Q: The target is an NTF2-like protein from Aureobasidium: MTTSPSTHSFQDDQDFRRISWSWAKAYDTKDWALLRSICAPTVQWLYNSLNAQFVDKQMTIDEYVEEMSAMTGLGDPRLSTQHLLGAVVFEEVVFNGQCYIVGDWQAQASHRRILANGEVRVWDGFSYVRHYYARDVNHKWQLAGVQPHTVLISDGHPGLVLGKFD

The starting nanobody, numbered sequentially along its chain, is: EVQLVESGGGLVQAGGSLRLSCVASGITISDRLLAWYRQPPGNERDWVATIFESEIDYADSVKGRFTVSRDNAKNTLYLQMNSLEPEDTATYYCWDVLARIWGQGTLVTVSS

The predicted pose of the binder on its target:
Amino acid sequence: MTTSPSTHSFQDDQDFRRISWSWAKAYDTKDWALLRSICAPTVQWLYNSLNAQFVDKQMTIDEYVEEMSAMTGLGDPRLSTQHLLGAVVFEEVVFNGQCYIVGDWQAQASHRRILANGEVRVWDGFSYVRHYYARDVNHKWQLAGVQPHTVLISDGHPGLVLGKFD
Amino acid sequence: EVQLVESGGGLVQAGGSLRLSCVASGITISDRLLAWYRQPPGNERDWVATIFESEIDYADSVKGRFTVSRDNAKNTLYLQMNSLEPEDTATYYCWDVLARIWGQGTLVTVSS
């Protein structure tokens, strides 16, 4: 059943929390099957709001998983992460003519890369992340967008941890 | 729109040198996190070097032989490759790490 975007139930809120927990766990444990299982067929990757150097993209779920699982993404087992999600506010958002429920999460993304010589490189971001939720044809909630924003503190830099270093 | 265009590839004998260029448009290169990668024939892309502000990191296999530099006036990233070896044969790409945009690549062939 399709309802007004301004109404969502307590059970819907529990579904959103499960989806976003699964997103964080999938990233941090490199469980790409889990990531695929929670996502809509297309995902809005909206990183321009974090930093103007990012380019917003609409990806198929195949493209999204391929991008995140690559050695240039999070796929290298020597890159350890924790995406800690804190408090959240859920609200209705219209983006590109589509209605979503958005969870605006407090977030801390911690990154550690251990180099072959034992050096540890660090990149930590303290920010917020919006997760966009949309229903499929069977009224199942799915992750339809990820939008990190509002950097409060940044230690290190993504160039210290992303990519393949040997 | 952000675009990266590599050039300068070609055929060179072992021990020779080449300089690759990556010309950027739609961005100002001086404030970008950029990398060089290479893809040997039939293999995955391998990291070569990363530059951010004053920090440059090199893969161990190229350290001491390759040098990355920027020319902000020309909005161009360079890869100077010296003492080339047949194992350096690959298509070389520049990559804007945050935008996740690749150039088209330029082929370097090192003959023995």

A: All structures and outcomes here are computed predictions, plausible but not measured.

Q: What does R32N/R100H do?

A: It gives a predicted loss, so the start remains the current lead. In CDR3, His100 hydrogen-bonds to target Glu67 but lacks arginine's salt bridge there and its bond to the target's Thr72 backbone. In CDR1, Asn32 bonds to target Gln53 without packing against it. The pose also shifts, and neither swap can be blamed alone.

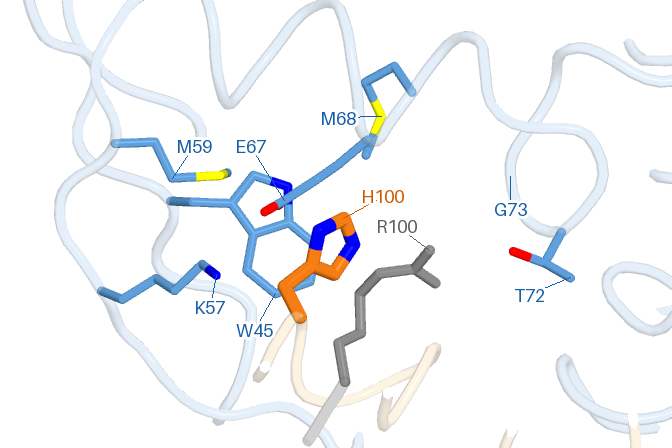
R100H near target Trp45, Lys57, Glu67 and Thr72, with the old side chain gray, the new orange and target residues blue. Each close-up shows one of several predicted models, with close polar atoms joined by dashes; only those that persist from model to model count as bonds in the text.

Q: And T50I, in CDR2?

A: The modelled interface deteriorates. Ile50 rests against target Phe165, which threonine only grazes, but contacts with target Gln53, Lys57 and Thr72 are lost elsewhere. The extra bulk may unsettle the fit.

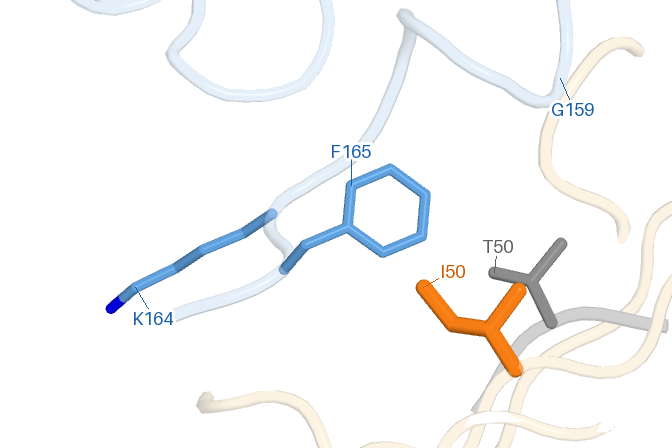
T50I beside target Gly159, Lys164 and Phe165.

Q: What about L98H/I101R, in CDR3?

A: The predicted loss is large. Leu98 lies against target Gln53, Phe54 and Pro158, while Ile101 just brushes target Val55. The mutant cannot be placed reliably, so lost hydrophobic packing is only a possible explanation.

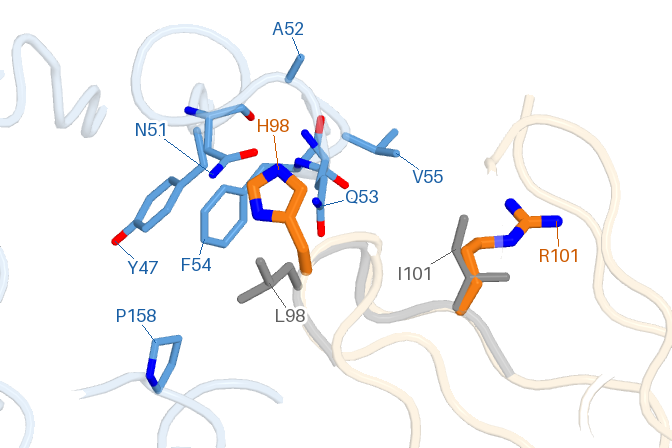
L98H/I101R laid onto the earlier pose, near target Gln53, Phe54, Val55 and Pro158.

Q: How does R32F fare?

A: It is predicted to bind more weakly. Phe32 still contacts target Gln53, but its ring cannot replace arginine's hydrogen bond to that residue's backbone, which probably matters. Binder Tyr37 also loses contact with target Thr72.

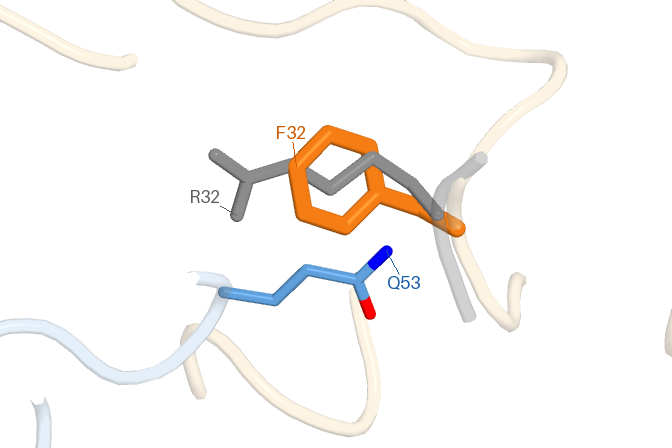
R32F beside target Gln53.

Q: And R100P?

A: This swap is predicted to diminish binding. Proline touches target Glu67, but has no charge for the salt bridge and no backbone NH to donate. The hydrogen bonds from this position to target Lys57 and Thr72 disappear, and the pose moves.

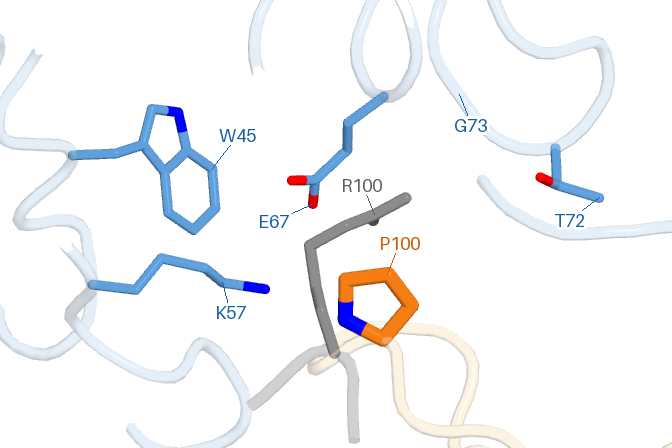
R100P near target Trp45, Lys57, Glu67 and Thr72.

Q: What happens with L33F/I56T?

A: The modelled interface improves, and this mutant becomes the current lead. In CDR1, Leu33 contacts target Pro158 and Gly159, whereas the broader Phe33 spans target His157, Gly159 and Leu160. Binder Val97 gains packing against target Leu162 and Gly163, though binder Phe52 leaves His157. Position 56 in CDR2 has no steady contact either way, so the ring is the likelier cause, but the swaps are not separated.

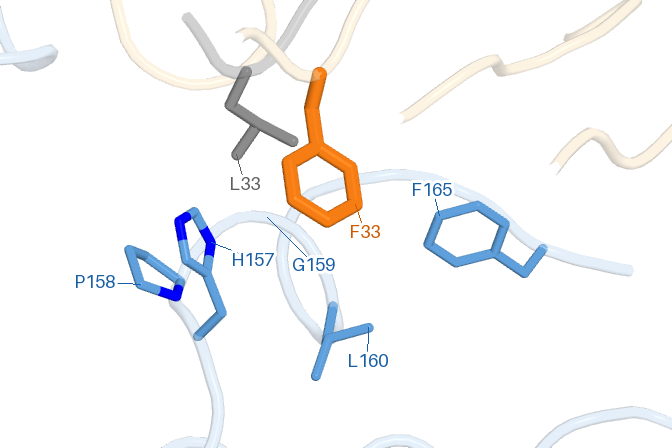
L33F against target His157, Pro158, Gly159 and Leu160.

Q: From there, what does F33I/L98S do?

A: It brings a large predicted loss. Ile33 touches target His157 and Pro158 but gives up Gly159 and Leu160. Ser98 keeps only target Phe54, where leucine also reaches Gln53, His157 and Pro158. The pose shifts, and new polar contacts with target Lys164 apparently cannot offset the thinner packing.

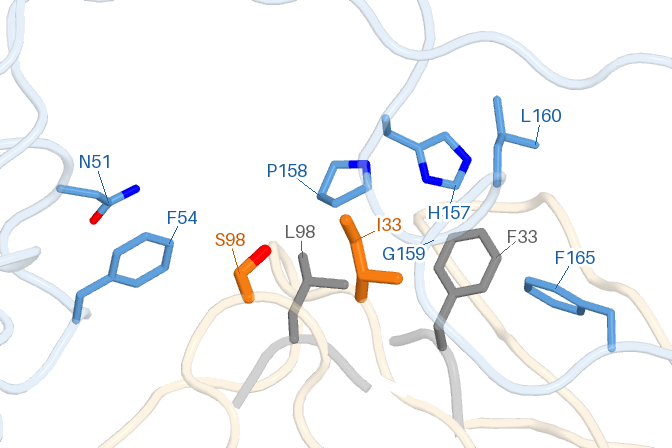
F33I/L98S near target Phe54, His157, Pro158 and Leu160.

Q: And V97S, in CDR3?

A: It is predicted to diminish binding sharply. Val97 sits against target Leu162 and Gly163, while the small, polar serine merely skims the surface. Despite new contacts elsewhere, this spot seems to need nonpolar bulk.

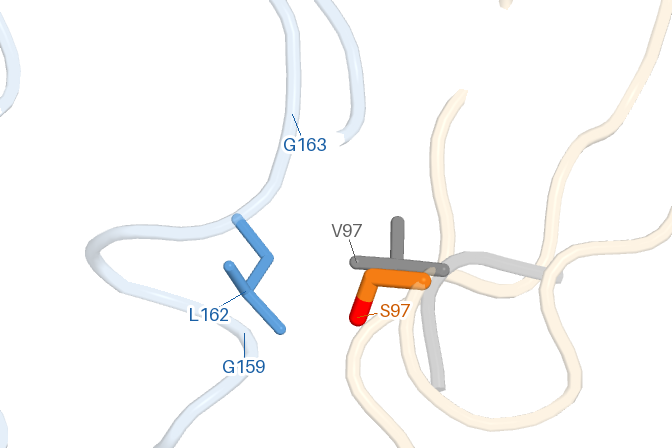
V97S beside target Gly159, Leu162 and Gly163.

Q: What about V97F/L98R?

A: The modelled interface deteriorates badly, leaving no trustworthy pose. Phenylalanine may be too big for valine's place by target Leu162, and arginine may be ill suited to leucine's place by target Phe54 and Pro158. Neither idea is tested alone.

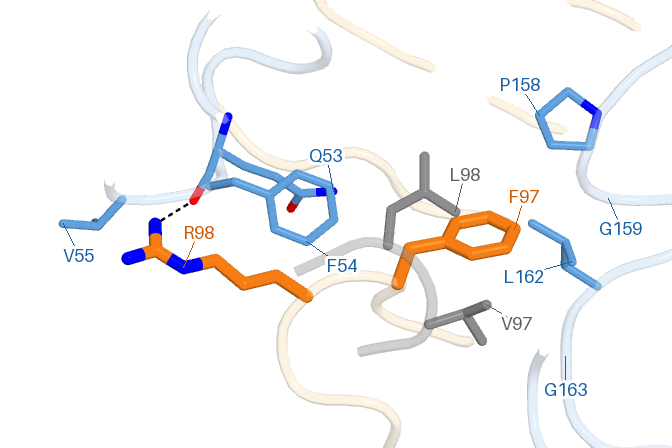
V97F/L98R near target Phe54, Pro158, Leu162 and Gly163.

Q: How does D57E/V97R turn out?

A: It is another large predicted loss, again without a reliable placement. Binder Asp57 has no steady contact in the current lead, so suspicion falls on the long, charged arginine replacing valine beside target Leu162 and Gly163.

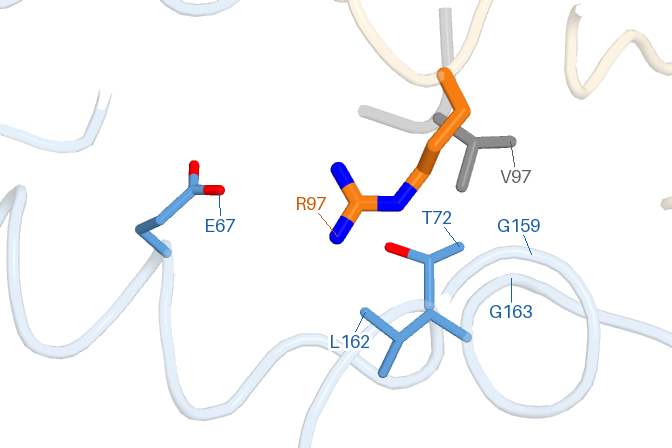
V97R near target Glu67, Leu162 and Gly163.

Q: And F33N?

A: The mutant is predicted to bind more weakly. Asn33 hydrogen-bonds to the backbone of target Gly159 but surrenders the ring's packing across His157, Gly159 and Leu160. Although binder Phe52 now reaches Leu160, broad coverage from position 33 appears more useful than the new bond.

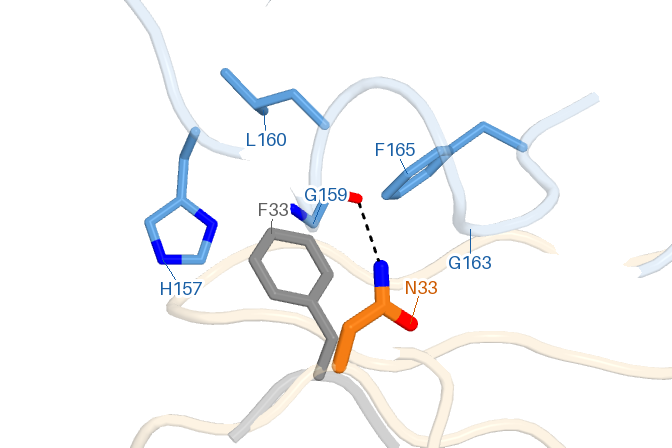
F33N beside target His157, Gly159 and Leu160.

Q: What does S30D/I101V do?

A: It gives a predicted gain, and both swaps join the current lead. Position 30 in CDR1 has no lasting target contact before or after. In CDR3, Ile101 grazes target Lys57, and Val101 has no steady partner. The contacts do not explain this result.

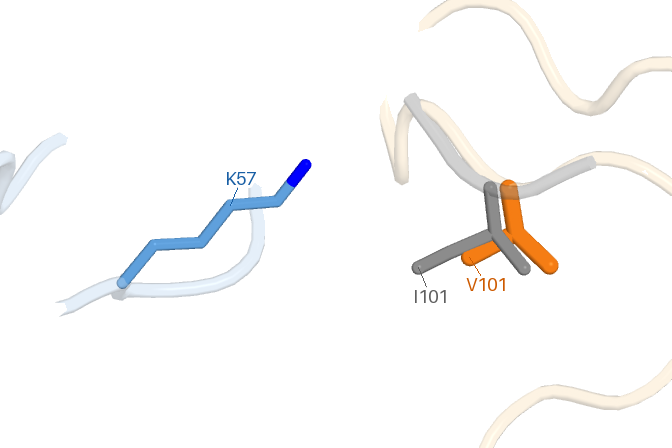
I101V near target Lys57.

Q: What about R32V/E55S?

A: This pair is predicted to bind much more weakly. Val32 hardly reaches target Gln53, losing arginine's packing and hydrogen bond. In CDR2, Ser55 drops the salt bridge that Glu55 makes with target Arg121 in the current lead. Either loss could contribute.

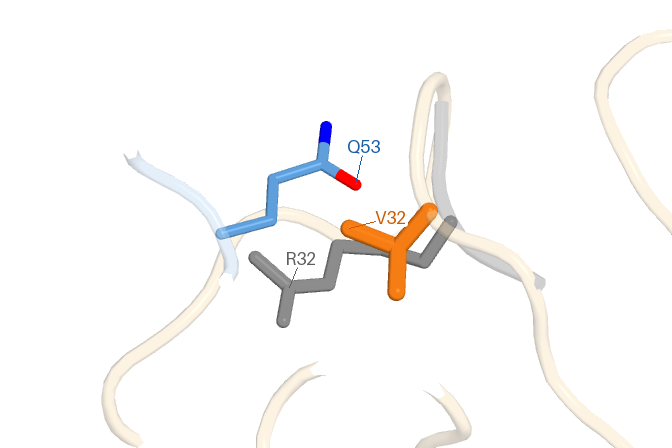
R32V beside target Gln53.

Q: And D31F/R100F?

A: The modelled interface deteriorates greatly. Binder position 31 keeps its backbone hydrogen bond to target Gln53. Phe100 retains the backbone bond to target Lys57 and lies against Glu67, Met68 and Leu162, but forfeits the Glu67 salt bridge and the Thr72 bond. Packing seems a poor substitute for these, though D31F may share the blame.

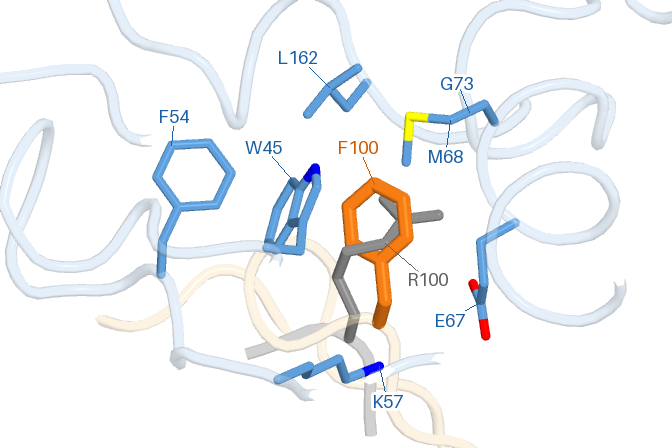
R100F among target Lys57, Glu67, Met68 and Leu162.

Q: What happens with D57Y, in CDR2?

A: It is predicted to boost binding greatly and becomes the current lead. Just before the swap, Asp57 forms a salt bridge with target Arg121. Tyr57 hydrogen-bonds to that arginine and also leans on target Phe165. A ring with a polar tip plausibly suits these charged and aromatic neighbours at once.

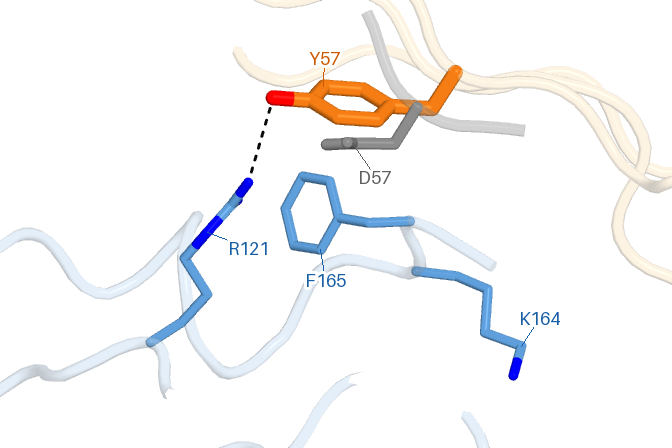
D57Y beside target Arg121, Lys164 and Phe165.

Q: Which design is best overall?

A: The one carrying S30D/L33F/I56T/D57Y/I101V, with a confidently modelled interface and a large predicted gain over the start: EVQLVESGGGLVQAGGSLRLSCVASGITIDDRFLAWYRQPPGNERDWVATIFESETYYADSVKGRFTVSRDNAKNTLYLQMNSLEPEDTATYYCWDVLARVWGQGTLVTVSS

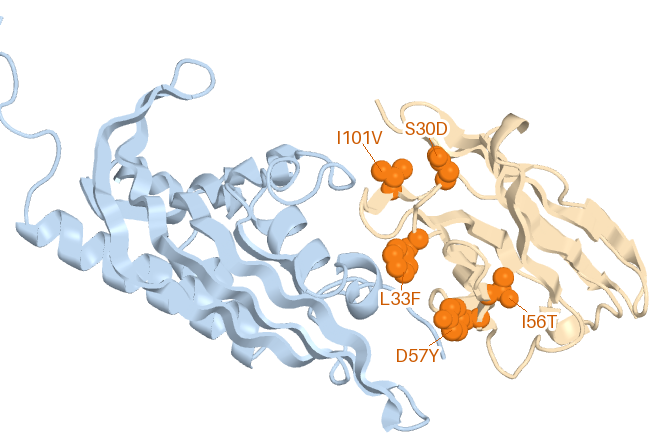
The final complex, with the target pale blue, the binder pale orange and side chains that differ from the start as orange spheres.

Q: What does this target want from a binder?

A: The predictions favor nonpolar coverage of the target from His157 to Phe165. That means an aromatic ring at binder position 33, a compact valine at 97 and a leucine at 98, which also reaches target Phe54. Tyrosine at binder position 57 engages both target Arg121 and Phe165.

They also favor arginine at binder position 32, for the target's Gln53 backbone, and at 100, for target Glu67 and Thr72. In support, binder Trp47 and Thr50 meet target Lys164 and Phe165, while binder Tyr37, Trp95 and Trp102 gather around target Thr72.

The predictions disfavor small polar residues at binder positions 33 and 97, isoleucine at 50, and replacing either arginine. Bulky or charged residues at 97 and polar ones at 98 also look unfavorable, though that evidence comes only from paired swaps.